# Substitutions in a minibinder designed against S100-A4

The target was the calcium-binding protein S100-A4: MAYPLEKALDVMVSTFHKYSGKEGDKFKLNKSELKELLTRELPSFLGKRTDETAFQKLMSNLDCNKDNEVDFQEYCVFLSCIAMMCNEFFEGFPDKQPRKK

The starting design was an 88-residue minibinder: SISRFKAMVRTIKKAKSRRIKMIMLSILAFPIANAALEMPPKIQRLLRRVQRKADRIADRIENGTISDEEAEELLDEIEEELEEIENQ

The two are predicted to dock like this:
């Protein structure tokens, strides 16, 4: 039985390959593969409908090397950004107990 | 809900790199656009305005026409606008 955090990492990696393996360079996400990934895998966070302008901007900002594809490293940065944005909700409650040695 | 968007803006303000801020601003646009589809026309217009302001900040970060101080001020304005929308 896998530990939950290890399972989450496995899901992150396998999700990338599920969509990147469909056409073209099988180790990068093209525009249509990324759009499908967002729509099918992140609808609760990003919404079920993909705003085309928002998607074009996101694609442009993730694509550091300007090859119109998203590699695995850029995908990991994207997921990290989402996680950080979700975490702020918990940090908005400052009545945490003081830490002790 | 609107409180979620305010929390996201606070995260963007705290990001340590301009590239991370730019990516987060791009991400923020998605849930705002989807939430606007479910809102009355007045609220929808206000949320679209917030979306456009966020996009402009990201564009100015990308092309180097904004300082860190200016970005912080504009993100503060977006947070205030979201507060006003929440109080509608």
């Amino acid at each position: 039985m896998a530990y939950p955090l290890e399972k989450a990492l496995d899901v992150m990696v396998s999700t990338f390959h599920k969509y990147s393996g469909k056409e073209g360079d099988k180790f990068k996400l093209n525009k249509s593969e990324l759009k499908e990934l967002l729509t099918r895998e992140l609808p609760s966070f990003l919404g079920k409908r993909t705003d085309e302008t928002a998607f074009q901007k996101l694609m442009s900002n993730l694509d550091c090397n300007k090859d119109n594809e998203v590699d695995f490293q850029e995908y990991c940065v994207f997921l990290s950004c989402i996680a950080m944005m979700c975490n702020e909700f918990f940090e908005g409650f400052p009545d945490k107990q003081p830490r002790k040695k | 809900s609107i409180s979620r968007f305010k929390a996201m803006v606070r995260t963007i303000k705290k990001a340590k790199s301009r590239r991370i801020k730019m990516i987060m601003l791009s991400i923020l646009a998605f849930p705002i656009a989807n939430a606007a589809l479910e809102m009355p026309p007045k609220i929808q217009r206000l949320l679209r305005r917030v979306q456009r302001k966020a996009d402009r900040i990201a564009d100015r970060i990308e092309n180097g026409t904004i300082s860190d101080e200016e970005a912080e001020e504009l993100l503060d304005e977006i947070e205030e606008e979201l507060e006003e929308i929440e109080n509608q």

All structures and binding outcomes here were computed, and none was tested experimentally.

The site was a largely helical, hydrophobic surface with a polar rim. Binder helix 2 placed Ile27 against target Phe45, Phe78, Ile82 and Met85, and Phe30 among target Leu38, Leu46, Ala54, Phe55 and Leu58. Helix 1 covered target Met84 and Met85 and formed salt bridges to Glu88 and Glu91, while helix 3 paired with target Asp51 and Lys57.

Each variant was built on the best design so far, and only improvements were carried forward.

## S26T

The S26T variant was predicted to leave the binder about as able to bind the target. On helix 2, threonine kept serine's hydrogen bond to target Asn61 and its contact with Leu58, and also reached Lys57. Retaining a small hydroxyl side chain probably made the exchange harmless.

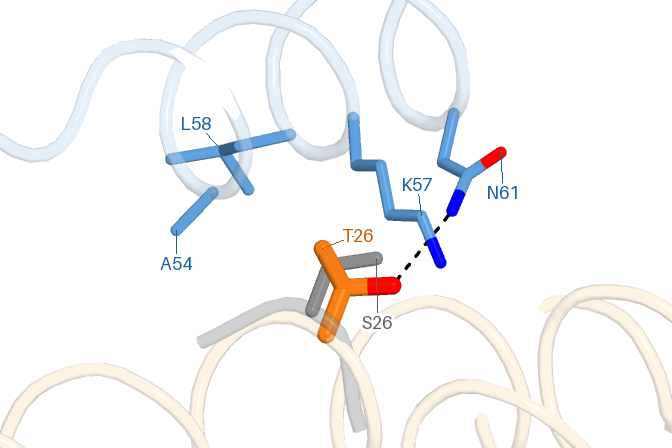
S26T near target Lys57, Leu58 and Asn61, with the old side chain gray, the new one orange and target residues blue. These views use one predicted model apiece and draw its polar contacts as dashes; the text counts only contacts that most of the models share.

## A7R, I27L and F30W

Between this variant and the starting design, the predicted binding advantage went to the start. Binder Arg7 kept alanine's partners, and Leu27 added target Leu58 and Cys81. Binder Trp30 hydrogen-bonded to the target's Arg49 backbone but exchanged Leu58 for Thr50. The larger ring may have fitted poorly, although its effect was not isolated.

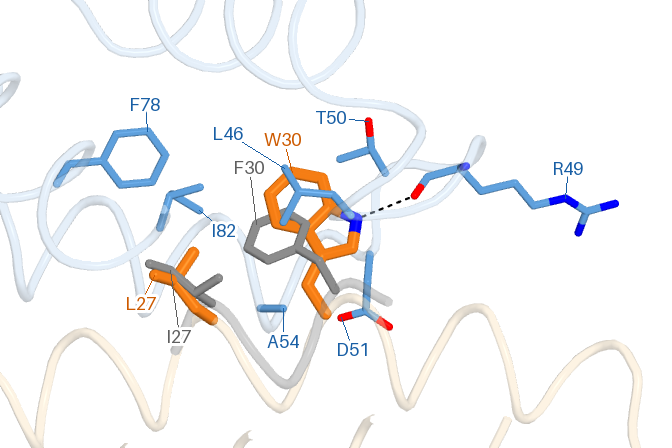
F30W and I27L near target Leu46, Arg49, Thr50, Phe78 and Ile82.

## S26Q and L37D

With S26Q and L37D, the modelled binder appeared to bind less tightly. Binder Gln26 preserved the hydrogen bond to target Asn61, but farther along helix 2, Asp37 gave up leucine's contact with target Arg49. Despite the opposite charges, no steady salt bridge replaced that packing, which may explain the decline.

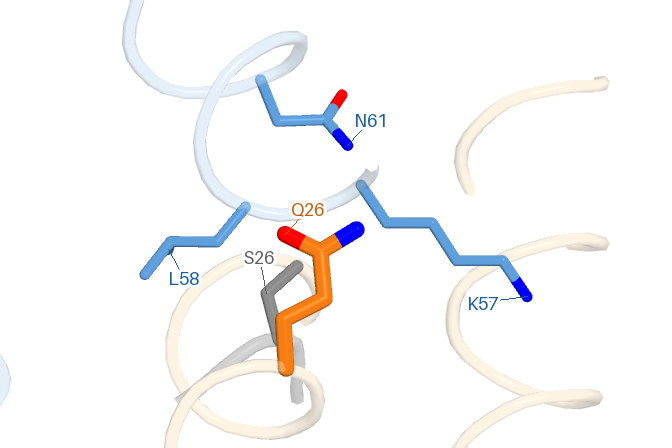
S26Q beside target Lys57, Leu58 and Asn61.

## I27L and R48E

This variant was expected to leave the binder less able to bind. Binder Leu27 traded target Phe45 for Leu58 and Cys81, while R48E on helix 3 removed the salt bridge to target Asp51. Putting an acid near another acid was a plausible cost, though I27L may have contributed.

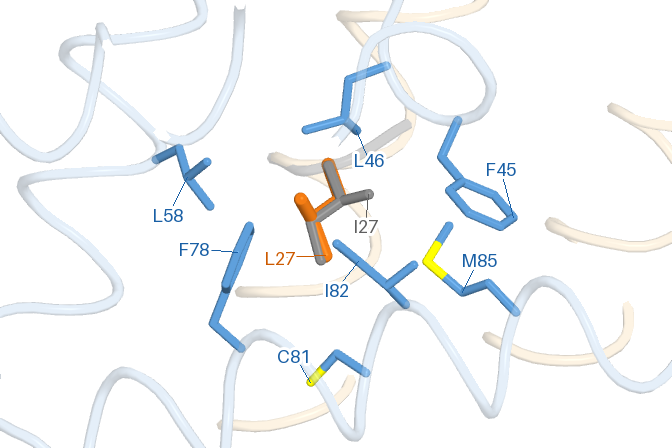
I27L among target Phe45, Leu58, Phe78, Cys81 and Met85.

## K14I and I23H

Against K14I and I23H, the starting design held the advantage in predicted binding. Binder Ile14 could not replace lysine's salt bridges to target Glu88 and Glu91. On helix 2, His23 touched target Val77 in place of Asn61, Leu62 and Cys81. Either the lost charge or a polar ring in hydrophobic surroundings could have been responsible.

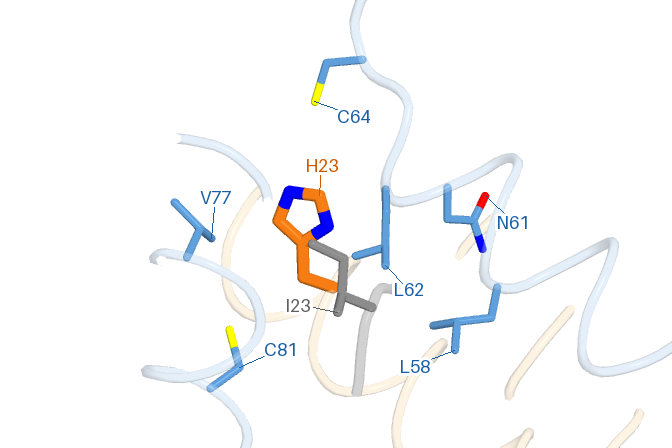
I23H near target Asn61, Leu62, Val77 and Cys81.

## D55E

With D55E, the binder was predicted to bind about as tightly. This helix 3 residue grazed target Lys57 before and Ala54 afterward, so a longer acid apparently gained little.

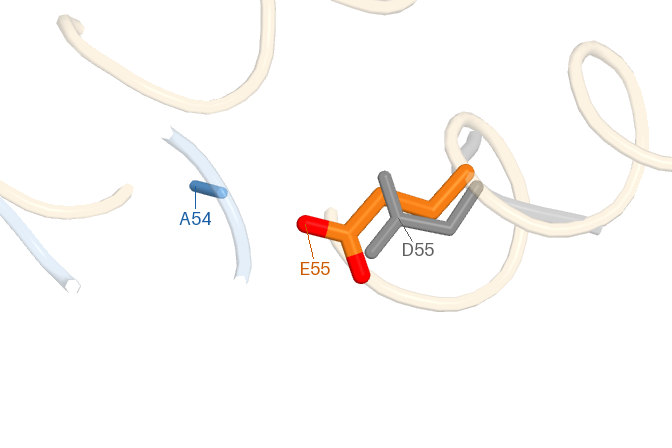
D55E near target Ala54.

## T11F

The T11F variant was predicted to leave the binder far less able to bind. On helix 1, threonine had rested against target Met84 and Met85, whereas phenylalanine met Met84 and Glu88. Binder Arg10 and Lys14 lost their salt bridges to that glutamate, and Ala7 lost contact with it. The ring probably crowded its neighbours out of position.

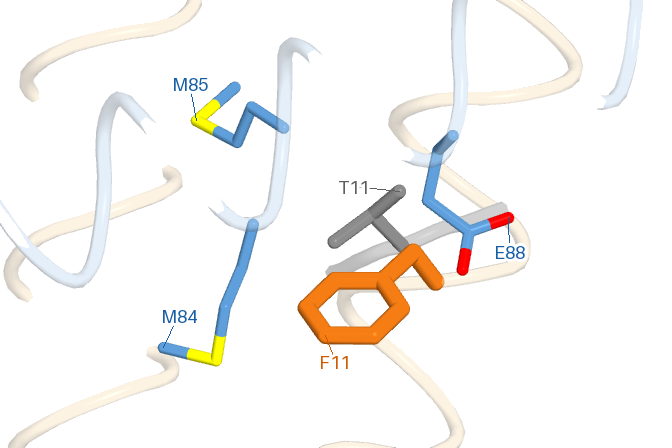
T11F beside target Met84, Met85 and Glu88.

## E62N

E62N and the starting design roughly tied in computed binding. The helix 3 glutamate had only brushed target Ser60, Asn61 and Lys66, and asparagine merely skimmed Asn61. Removing the negative charge seemed to accomplish little by itself.

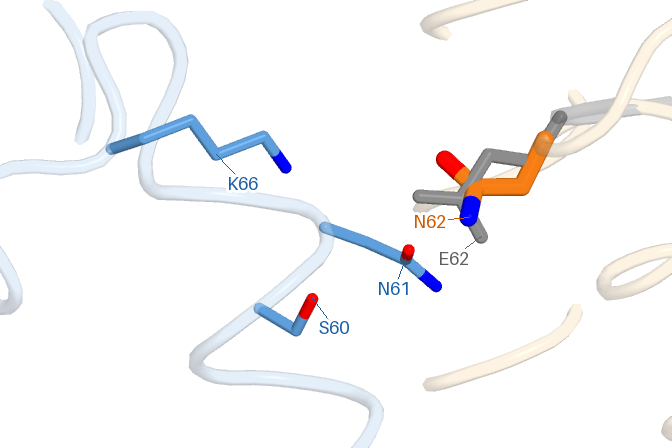
E62N near target Ser60, Asn61 and Lys66.

## E62K

With E62K, the modelled binder appeared to bind more tightly. Lysine turned glancing contacts into hydrogen bonds with target Ser60 and Asn61. Since asparagine had not helped, a longer reach ending in a charged donor probably mattered. The gain came despite binder Lys14 losing its bridge to target Glu91, and this variant became the best design so far.

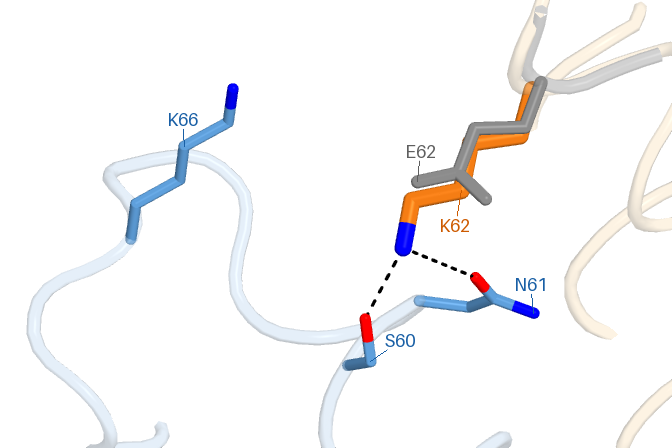
E62K near target Ser60, Asn61 and Lys66.

## D55S

The D55S variant was expected to bind about as well as the E62K design. Binder Asp55 had by now settled against target Lys57, and serine hydrogen-bonded to it instead, apparently an even exchange at the rim.

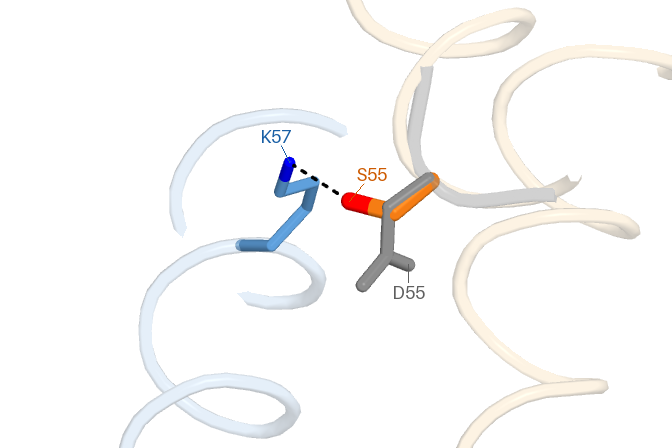
D55S beside target Lys57.

## R10N, M24F and I27M

Compared with this variant, the best design so far had a large advantage in predicted binding. Binder Asn10 reduced the salt bridge with target Glu88 to a hydrogen bond. Binder Phe24 and Met27 kept their predecessors' partners, with Met27 adding target Cys81, but helix 1 lost some packing against target Phe45, Met84 and Glu88. Lost charge and a reshaped core may together have unsettled that helix.

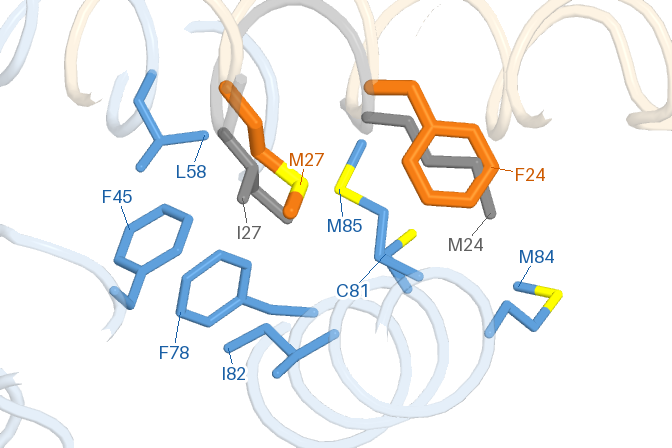
I27M and M24F among target Phe45, Phe78, Cys81, Met84 and Met85.

## M22R and S26E

With M22R and S26E, the binder was predicted to bind less tightly. On helix 2, Arg22 added a hydrogen bond to target Asn61. Binder Glu26 gained a salt bridge to target Lys57 but lost serine's Asn61 hydrogen bond and Leu58 contact. The new polar pairings may not have repaid those losses and the cost of shedding water.

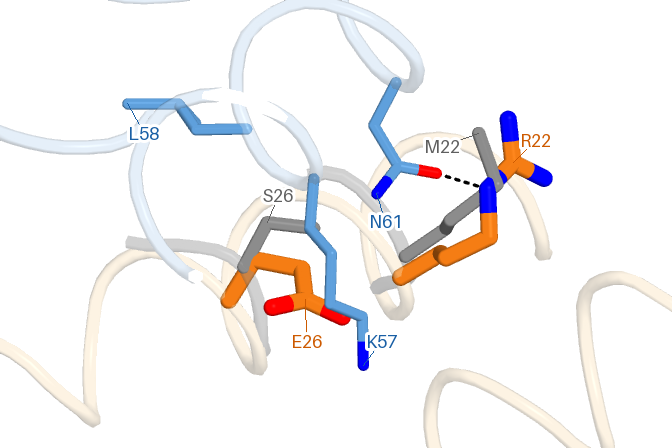
S26E and M22R beside target Lys57, Leu58 and Asn61.

## E38D

The E38D variant was predicted to leave binding essentially unchanged. Neither acid at this helix 2 position made lasting contact with the target, which probably explains the tie.

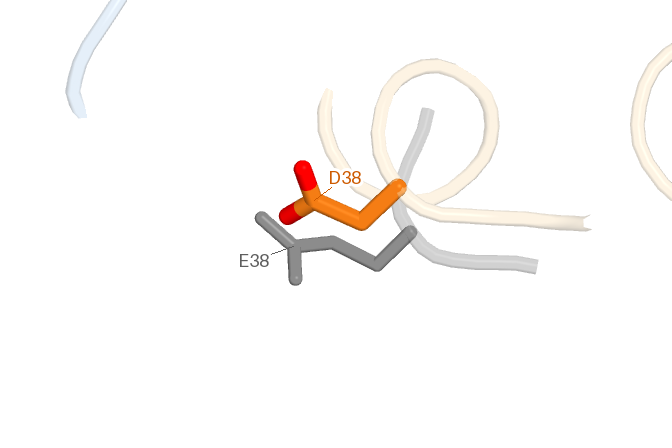
E38D, with no target residue close enough to be drawn.

## T11A and F30Y

Set against the best design so far, this variant took the advantage in predicted binding. Binder Ala11 released target Met84 but kept Met85 and Glu88, which gained packing from binder Ile12 and Lys14, respectively. Binder Tyr30 retained phenylalanine's partners. A smaller residue 11 may have let helix 1 settle closer, consistent with T11F, but neither substitution was tested alone. Both were carried forward with E62K.

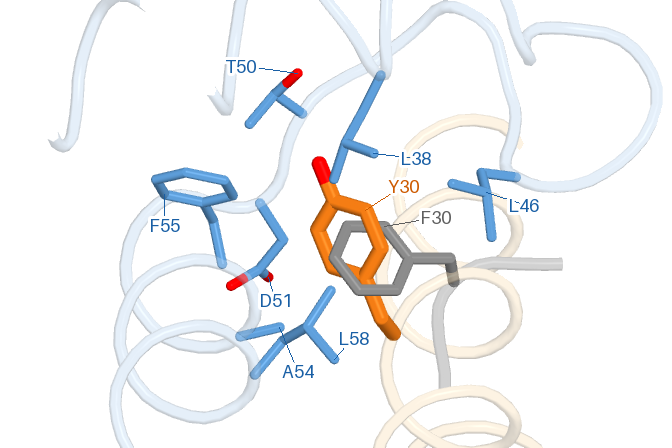
F30Y among target Leu38, Leu46, Ala54, Phe55 and Leu58.

## M8V, R19L and Q51L

With these substitutions, the modelled binder appeared to bind less tightly. On helix 1, Val8 kept target Met85 but no longer reached Phe45. Binder Leu19 and Leu51 replaced faint contacts with no steady ones. Losing methionine's reach was a plausible, though unproven, cause.

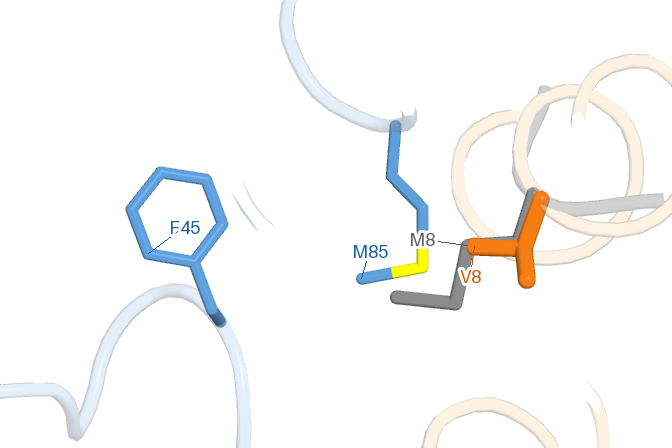
M8V near target Phe45 and Met85.

## R19S, I27V and Y30R

This variant was expected to leave the binder far less able to bind. Binder Ser19 lost arginine's marginal contacts, and Val27 lost target Ile82. Binder Arg30 hydrogen-bonded to the target's Arg49 backbone but abandoned Leu46, Phe55 and Leu58. Underfilling the hydrophobic centre of the site probably outweighed the new bond.

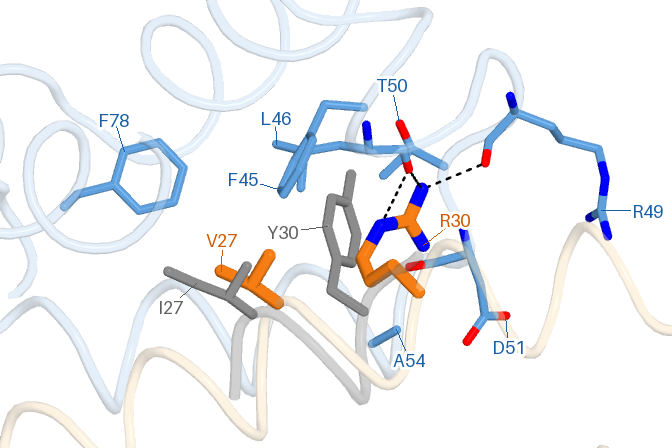
Y30R and I27V near target Leu46, Arg49, Thr50, Ala54 and Phe78.

## R4M, P31A and E38D

Between this variant and the best design so far, predicted binding favored the variant. On helix 1, Met4 lay against target Phe45, replacing arginine's contacts with Phe89 and the Ser44 backbone. Binder Ala31 only grazed target Leu46, where proline had packed, though alanine generally suits a helix better. Binder Asp38 turned packing against target Arg49 into a salt bridge. E38D alone had been neutral in an earlier design, so any benefit from it probably depended on its surroundings. All three substitutions were kept.

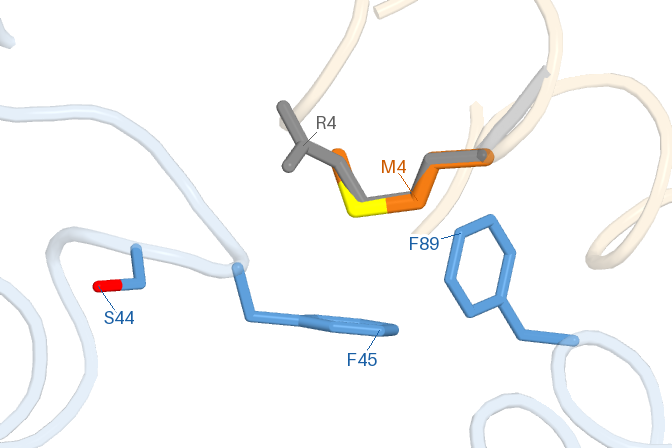
R4M near target Ser44, Phe45 and Phe89.

## The design with R4M, T11A, F30Y, P31A, E38D and E62K

The best design overall, predicted to bind far better than the start, was: SISMFKAMVRAIKKAKSRRIKMIMLSILAYAIANAALDMPPKIQRLLRRVQRKADRIADRIKNGTISDEEAEELLDEIEEELEEIENQ

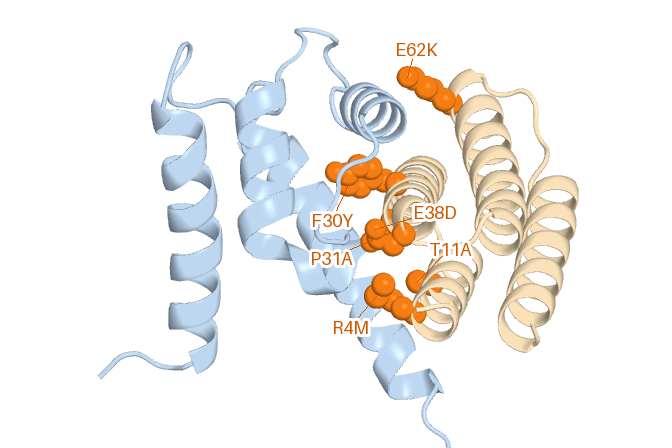
The whole final complex, with the target pale blue, the binder pale orange and side chains that differ from the start as orange spheres.

## What S100-A4 wanted from a binder

The predictions favored a closely fitted hydrophobic centre. Binder Met4 and Met8 covered target Phe45, while binder Ile23, Met24 and Ile27 covered the surface around target Cys81 and Met85. Position 30 suited phenylalanine or tyrosine against target Leu46, Phe55 and Leu58, and position 11 suited a small side chain.

At the rim, they favored complementary partners: binder Arg10 and Lys14 for target Glu88, binder Arg48 for target Asp51, and binder Lys62 for target Asn61. Binder Leu37 and Asp38 engaged target Arg49. Binder Asn34 gripped the backbone of that target loop and binder Asp59 paired with target Lys57, but neither was varied.

The clearest thing to avoid was a bulky ring at position 11. The predictions also disfavored variants that replaced Ile27, put tryptophan or arginine at position 30, or removed the positive charges facing target Glu88 and Asp51, although those substitutions always came with others.